# Shaping a nanobody against a PilZ domain protein

The target is a PilZ domain-containing protein from Acidobacteriota, and the sequence shown may be just one domain of it.

Target sequence: MLVGNVILMGDRTSNDDSRGMSVRDRRFCIRYPFASDAVVLDLETGSRTEGVTSDLSMGGIFVCTSKPLPSNTRVRITLTRKDQKLDGLGMVRIVKPRIGMGIEFLDLEQPHYGVLRRWIEQLGKSR

Starting nanobody: QVQLQESGGGLVQAGGSLRLSCAASGSSISDMILGWYRQAPGKQRELVAHSLSKNFTYYADSVKGRFTISRDNAKNTVYLQMNSLKPEDTAVYYCNAIKETGPEGAAMYWGQGTQVTVSS

Backbone model:
């Protein structure tokens, strides 16, 4: 699976935090191993951002949008692909202005861990 | 249009318990994201707990195991049960609700706050 290819780190020790485990995660819009619709709701302000995902792992996702939220924003993220849905709580860790944002999953609604695992498996099988 | 009213705050001894209530009016809480925040003097407001849906809750590390958020949809009320209270829990507690509104995103509502004071 592509779990190890997209690592969104919660490391707060560096402001040029393009350096997660995969230090090249900023190239996410160029690689599209997974595409879903994404709705990202800022839980501090109520602002809503829509986008399409590019990379998915068990620990996070990159959302392509021209209007990314600020780093360290706590969000509700909803991913929709065909008739499947994943709701989760996340934290914006990486912001690429006018390109998108990397979101670390903090928790998922309980049944949606299975959805995530199946998506990751399907991503590995050349759809 | 949604109004939130907290109650249940007060003075309590360390180790004690309180239950906060937040009654909502103007719309049902069943489809809302609900939460509790707190603000101590001289500090920024911080998250205490979210109820993202009926069966999806999240807690700040500082309150895990001691605090429980819950809903009563019939009474349109969200609760925060606070056990094993510490002086560090002293703050004004605010109820928060987010209602998704479609094209405009979401509307966010805050209560007026209720004071919780935990004495040694």
């Amino acid at each position: 699976m592509l779990v190890g290819n997209v690592i969104l780190m919660g490391d707060r020790t560096s402001n040029d935090d393009s350096r997660g485990m995969s230090v090249r995660d900023r190239r996410f819009c160029i690689r599209y191993p997974f595409a879903s619709d994404a709705v990202v709701l800022d839980l501090e302000t109520g602002s809503r951002t829509e986008g399409v995902t590019s990379d998915l792992s068990m620990g996070g996702i990159f959302v392509c949008t021209s209007k990314p939220l600020p780093s360290n924003t706590r969000v509700r993220i909803t991913l929709t692909r065909k008739d499947q849905k994943l709701d989760g709580l996340g934290m914006v860790r990486i912001v690429k202005p006018r390109i998108g944002m990397g979101i670390e999953f903090l928790d998922l609604e309980q049944p949606h861990y299975g959805v995530l695992r199946r998506w990751i498996e399907q991503l590995g099988k050349s759809r | 249009q949604v109004q939130l009213q907290e109650s249940g705050g007060g003075l309590v001894q360390a180790g004690g318990s309180l239950r906060l209530s937040c009654a909502a009016s103007g719309s049902s809480i069943s489809d809302m994201i609900l939460g509790w925040y707190r603000q101590a003097p001289g500090k920024q407001r911080e998250l205490v707990a979210h109820s993202l849906s009926k069966n999806f809750t999240y807690y700040a590390d500082s309150v895990k195991g001691r605090f429980t958020i819950s809903r009563d949809n019939a009474k349109n009320t969200v609760y925060l049960q606070m056990n094993s209270l510490k002086p560090e829990d002293t703050a004004v507690y605010y109820c928060n609700a987010i209602k998704e509104t479609g094209p405009e995103g979401a509307a966010m509502y805050w209560g007026q706050g209720t004071q919780v004071t935990v004495s040694s």

Numbering is sequential along each chain and follows no antibody scheme. The site lies mostly on strands and their adjoining loops, where the target's Leu43 and Leu89 sit among charged residues such as Arg74, Arg76 and Glu109.

All structures and binding changes here are computed, not measured. Every mutation is in the nanobody, and each variant is compared with the working design, the best one up to that point.

## Isoleucine 98 to valine

Problem: Is isoleucine 98 to valine, in CDR3, a gain or a loss for binding?

Solution: Seemingly a large loss, so the prediction favors keeping isoleucine. Ile98 rests against the target's Leu43. Valine is one carbon shorter and may not reach as well, but the variant has no reliable modelled placement, so the cause is uncertain.

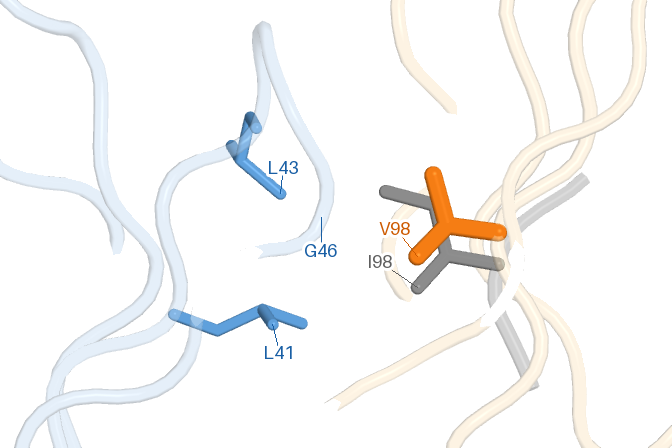
Isoleucine 98 to valine near the target's Leu41, Leu43 and Gly46, with the old side chain gray, the new one orange and target residues blue. Only one of the repeated predictions is pictured each time, with dashes for its possible hydrogen bonds; some don't hold up in repeat predictions, and the text doesn't count them.

## Tyrosine 58 to leucine

Problem: Should tyrosine 58 to leucine, in CDR2, go into an affinity-maturation round?

Solution: No; it is predicted to undermine binding badly. Tyr58 lies against the target's Leu89 and Leu106, and the leucine variant cannot be positioned with confidence. Leucine is also hydrophobic, which suggests that the ring's breadth or reach matters here.

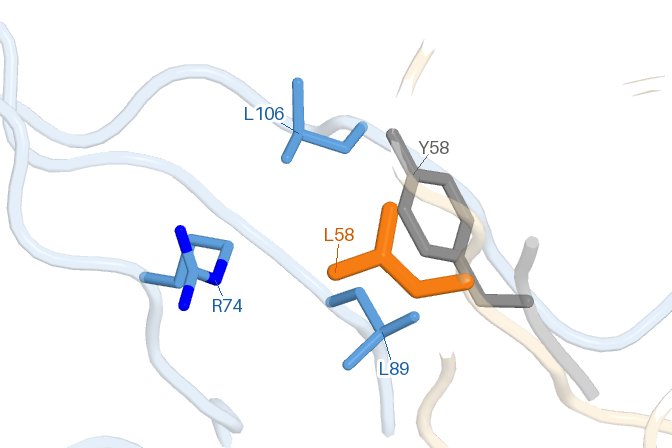
Tyrosine 58 to leucine, with the target's Arg74, Leu89 and Leu106.

## Glutamate 100 to aspartate

Problem: Should we expect glutamate 100 to aspartate, in CDR3, to boost binding?

Solution: Yes, a boost is predicted, and this variant becomes the working design. Glu100 forms a salt bridge with the target's Arg76, whereas Asp100 pairs with Arg48. The nanobody's Leu52, Ile98 and Met108 also gain contact with the target's Leu43, Leu41 and Gly46, respectively. Aspartate keeps the negative charge on a shorter arm, which may let the loop settle closer.

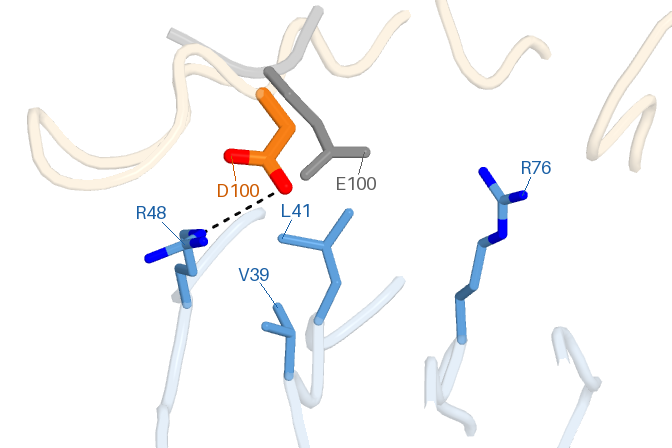
Glutamate 100 to aspartate, with the target's Val39, Leu41, Arg48 and Arg76.

## Phenylalanine 56 to glycine

Problem: Evaluate how phenylalanine 56 to glycine, in CDR2, compares with the working design.

Solution: It is predicted to fall far short and is dropped. Phe56 covers the target's Gly88, Leu89, Asp107, Leu108 and Glu109. Glycine has no side chain to cover that patch and makes the backbone more flexible, either of which could explain why no dependable arrangement emerges.

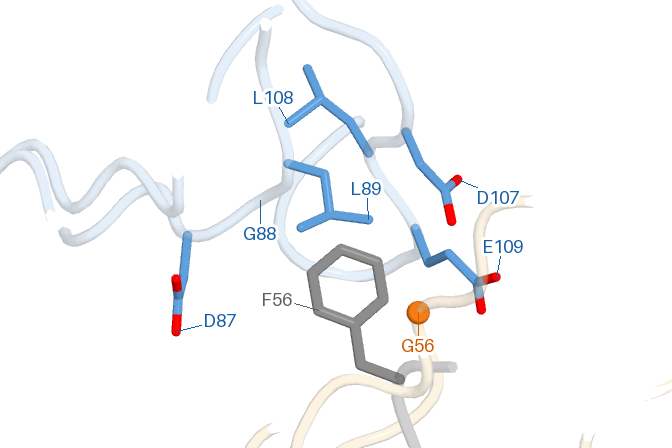
Phenylalanine 56 to glycine, with the target's Asp87 to Leu89 and Asp107 to Glu109.

## Isoleucine 98 to lysine

Problem: What is the binding outcome of isoleucine 98 to lysine?

Solution: A large predicted reduction, so isoleucine stays. Ile98 now touches the target's Leu41 and Leu43. Lysine keeps only the Leu43 contact and adds a hydrogen bond to that residue's backbone.

Elsewhere, the nanobody's Ala106 gains a backbone hydrogen bond with the target's Gly46, but its His50 loses a hydrogen bond to Arg74 and its Met108 leaves Gly46. Taken with valine, this suggests that position 98 needs a hydrophobic side chain of sufficient size.

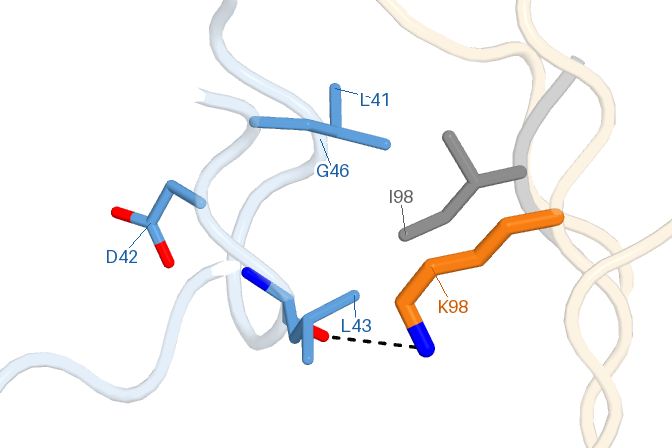
Isoleucine 98 to lysine, with the target's Leu41, Asp42, Leu43 and Gly46.

## Glycine 102 to arginine

Problem: In your view, is glycine 102 to arginine, in CDR3, a gain or a loss?

Solution: A loss in predicted binding, and it is set aside. The backbone of Gly102 hydrogen-bonds to the target's Arg48. Arg102 loses that bond and presses against Arg48 instead, bringing positive charges together. Repulsion plausibly outweighs the added contact.

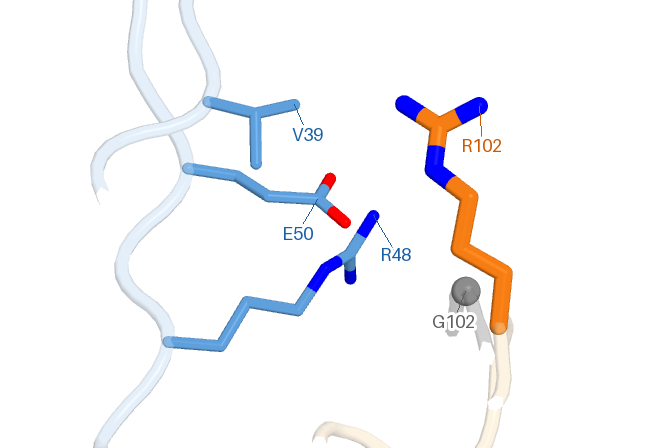
Glycine 102 to arginine, with the target's Val39, Arg48 and Glu50.

## Phenylalanine 56 to histidine

Problem: Does phenylalanine 56 to histidine belong in an affinity-maturation round?

Solution: No; it seems to weaken modelled binding severely. Histidine hydrogen-bonds to the target's Asp107, backbone included, and still touches Leu108 and Glu109, but gives up Gly88 and Leu89. The nanobody's Leu52 and Met108 also lose contact with the target's Leu43 and Gly46. The bonds made by this smaller, more polar ring apparently cannot repay the lost coverage.

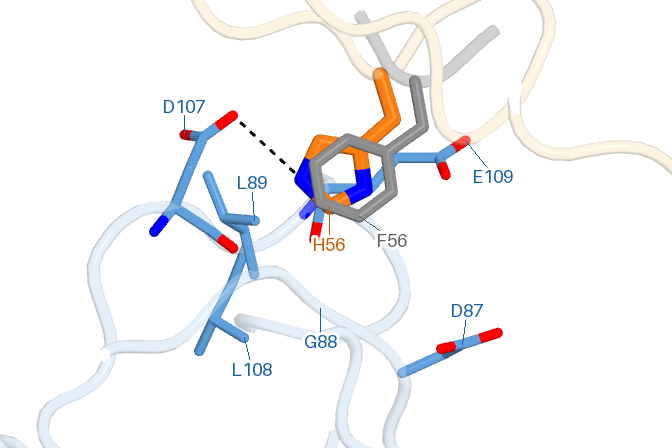
Phenylalanine 56 to histidine, with the target's Asp87 to Leu89 and Asp107 to Glu109.

## Alanine 106 to arginine

Problem: Should we expect alanine 106 to arginine, in CDR3, to strengthen binding?

Solution: No, expect a steep decline, and alanine is retained. Ala106 only grazes the target's Leu41, Gly46 and Arg48, and the arginine variant has no trustworthy placement. A long, positive side chain might crowd this spot or repel Arg48. Light contact evidently need not mean spare room.

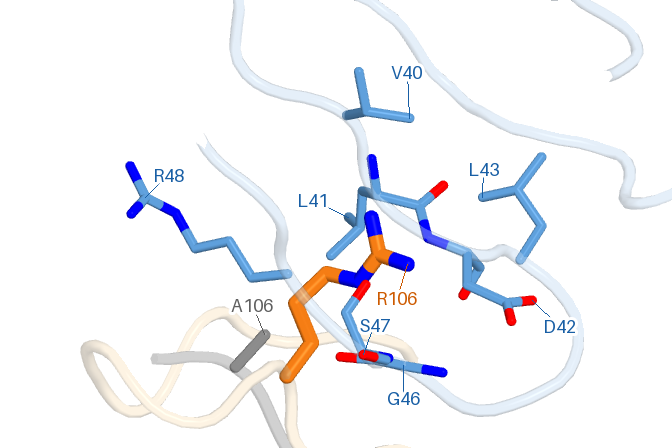
Alanine 106 to arginine, laid onto the earlier design's pose, with the target's Val40 to Arg48 region.

## Phenylalanine 56 to lysine

Problem: Evaluate phenylalanine 56 to lysine against the working design.

Solution: It probably underperforms by a wide margin in predicted binding and is not kept. Lysine could in principle pair with the target's Asp107 or Glu109, yet the modelled complex is too uncertain to show any such pairing. A thin, flexible chain is probably a poor substitute for a flat ring over Gly88 and Leu89.

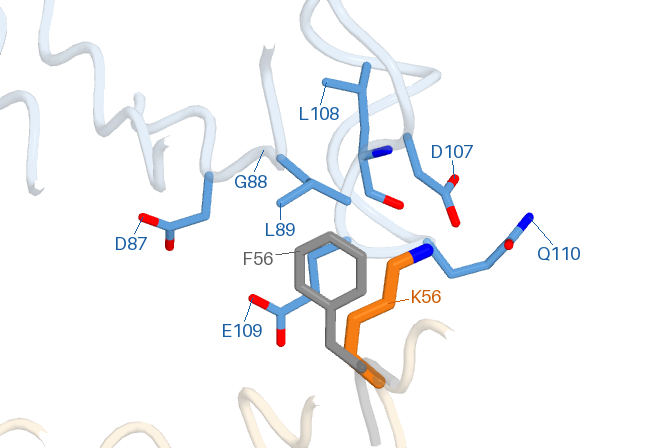
Phenylalanine 56 to lysine, laid onto the earlier design's pose, with the target's Asp87 to Leu89 and Asp107 to Gln110.

## Phenylalanine 56 to asparagine

Problem: What happens to binding with phenylalanine 56 to asparagine?

Solution: A predicted reduction, so phenylalanine remains. Asparagine leaves the ring's contacts behind, hydrogen-bonding instead to the target's Asp87 backbone and to His112, which it also leans against. The nanobody's Ser53 loses its hydrogen bond to the target's Glu109, while its Leu52 and Ile98 lose Leu43 and Leu41.

In return, the nanobody's Asp100 gains a salt bridge with the target's Arg76, and its Ala106 meets and hydrogen-bonds to Gly46. These gains may explain why the setback is milder than with glycine, histidine or lysine.

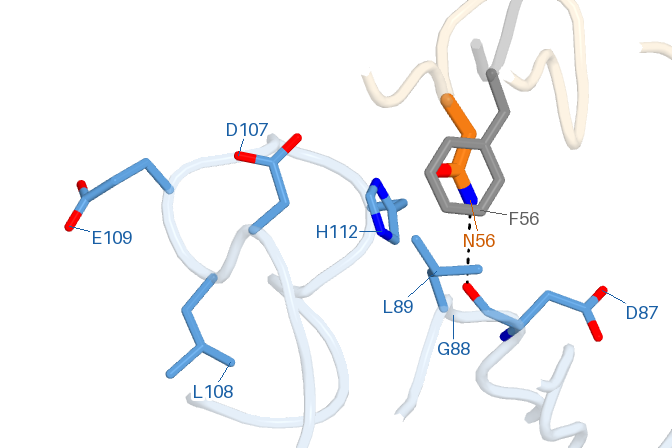
Phenylalanine 56 to asparagine, with the target's Asp87 to Leu89, Asp107 to Glu109 and His112.

## Phenylalanine 56 to tryptophan

Problem: Would you call phenylalanine 56 to tryptophan a gain or a loss for binding?

Solution: A predicted gain, and it joins Asp100 in the working design. Tryptophan keeps the contacts with the target's Gly88, Leu89, Leu108 and Glu109, extends to Asp87 and hydrogen-bonds to Asp107. The nanobody's Tyr58 also reaches the target's Asp107, although its Leu52 loses Leu43.

Histidine bonds to Asp107 too, so that bond alone is unlikely to be the explanation. The patch seems to reward a broad, largely hydrophobic ring that can add a hydrogen bond without sacrificing coverage.

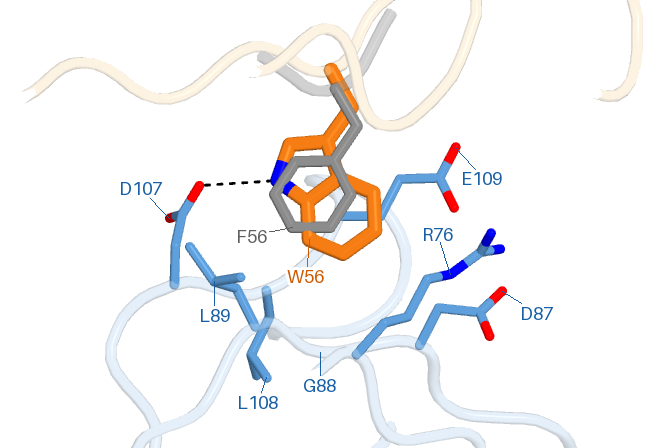
Phenylalanine 56 to tryptophan, with the target's Arg76, Asp87 to Leu89 and Asp107 to Glu109.

## Isoleucine 33 to tyrosine

Problem: Should isoleucine 33 to tyrosine, in CDR1, be taken into affinity maturation?

Solution: No; it is expected to harm binding greatly. Ile33 sits against the target's Leu43 and Arg76. The much larger tyrosine may not fit there, though the variant's placement is too doubtful to confirm a clash.

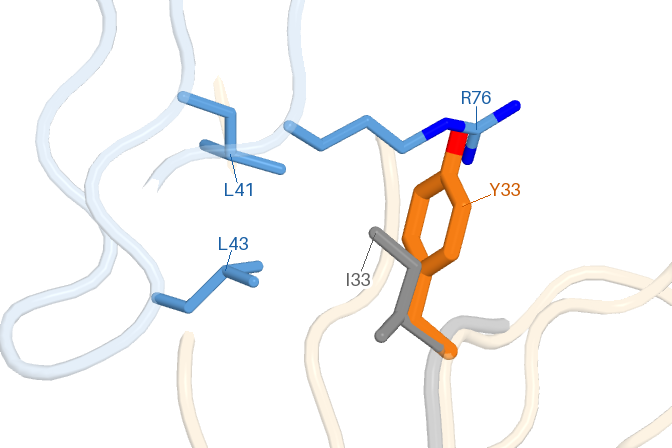
Isoleucine 33 to tyrosine, laid onto the earlier design's pose, with the target's Leu41, Leu43 and Arg76.

## Glycine 105 to glutamine

Problem: Can we expect a boost from glycine 105 to glutamine, in CDR3?

Solution: Yes, the prediction is for stronger binding, and the working design takes on this mutation. Gly105 merely brushes the target's Arg48. Glutamine lies against the target's Gly46 and hydrogen-bonds to the backbone of Thr45 and Gly46, a role that suits its neutral amide.

The backbones of the nanobody's Pro103 and Glu104 gain hydrogen bonds with the target's Arg48, and contact with the target's Leu41 passes from Ile98 to Asp100. Glutamine may therefore help anchor the whole loop.

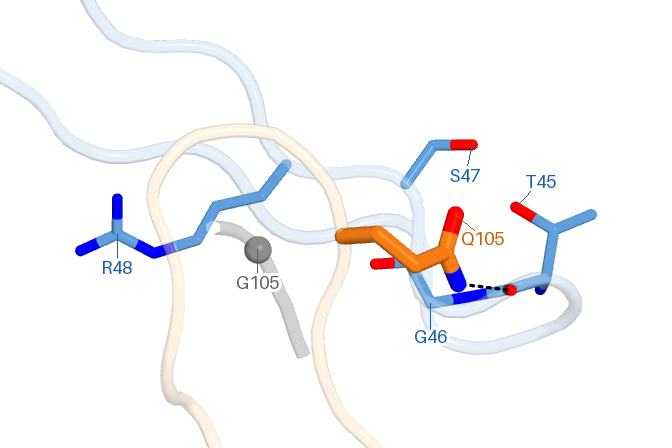
Glycine 105 to glutamine, with the target's Thr45, Gly46, Ser47 and Arg48.

## Isoleucine 33 to leucine

Problem: Evaluate how isoleucine 33 to leucine affects the working design.

Solution: The variant is predicted to bind far less well and is discarded. Leucine loses isoleucine's contact with the target's Leu43 and only skims Leu41 and Arg76. The nanobody's Leu52 gains contact with Leu43 and Arg76, including a backbone hydrogen bond to the latter. However, its Tyr37 and His50 lose their hydrogen bonds to the target's Arg74, and His50 leaves Leu43.

Leucine and isoleucine are the same size but branch differently. Together with tyrosine, this points to a need for a precise shape.

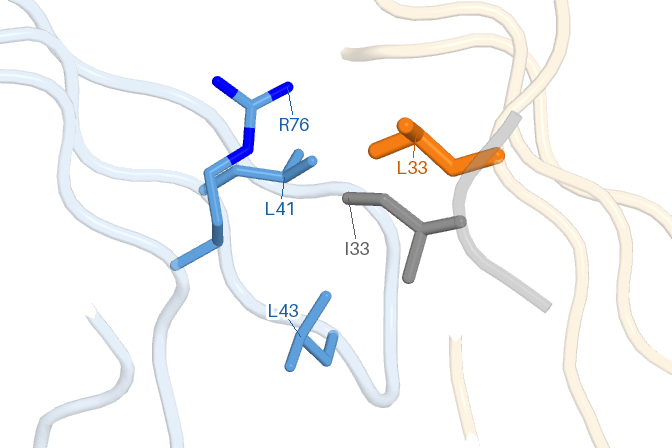
Isoleucine 33 to leucine, with the target's Leu41, Leu43 and Arg76.

## Threonine 57 to arginine

Problem: What is the binding outcome of threonine 57 to arginine, in CDR2?

Solution: No meaningful predicted shift, so threonine stays. Both side chains make only glancing contact with the target's Asp107. Arginine forms no salt bridge with it, so the new charge appears to go unused.

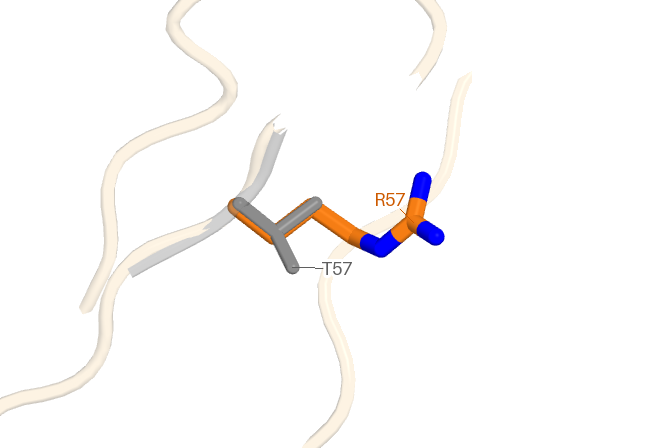
Threonine 57 to arginine, with no target residue close enough to be drawn.

## The resulting design

The best design combines glutamate 100 to aspartate, phenylalanine 56 to tryptophan and glycine 105 to glutamine. Its predicted binding is far better than the starting nanobody's, and its interface is modelled with confidence. Here Asp100 bridges to both Arg48 and Arg76 of the target, and the nanobody's Glu104 pairs with the target's Lys67.

Final nanobody: QVQLQESGGGLVQAGGSLRLSCAASGSSISDMILGWYRQAPGKQRELVAHSLSKNWTYYADSVKGRFTISRDNAKNTVYLQMNSLKPEDTAVYYCNAIKDTGPEQAAMYWGQGTQVTVSS

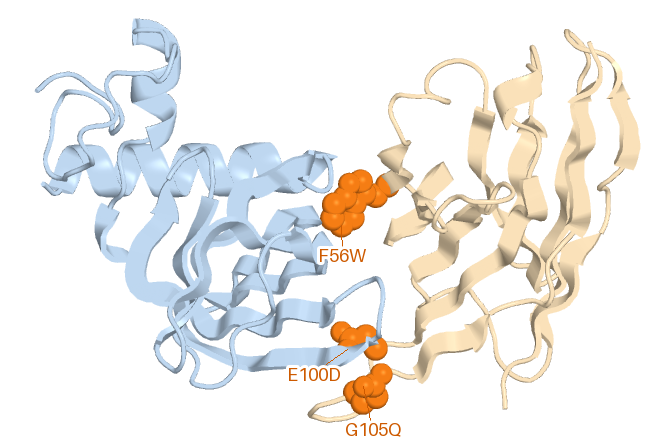
The final complex, with the target pale blue, the nanobody pale orange and the side chains that differ from the start as orange spheres.

## What this target wants from a binder

The predictions favor closely fitted hydrophobic side chains against the target's Leu43, with isoleucine at nanobody positions 33 and 98. They favor aromatic rings in CDR2: tryptophan at 56 over the target's Gly88 and Leu108, and tyrosine at 58 against Leu89.

Polar groups do best with a partner in reach. In CDR3, that means a short acid at 100 for the target's Arg48 and Arg76, and glutamine at 105 for the Thr45 and Gly46 backbone. The nanobody's Tyr37 and His50 hydrogen bonds to Arg74 also look worth preserving.

The predictions disfavor arginine at 102 or 106, near the target's Arg48, and small or strongly polar replacements at 56. Even conservative swaps at 33 and 98 look costly, while arginine at 57 makes little difference.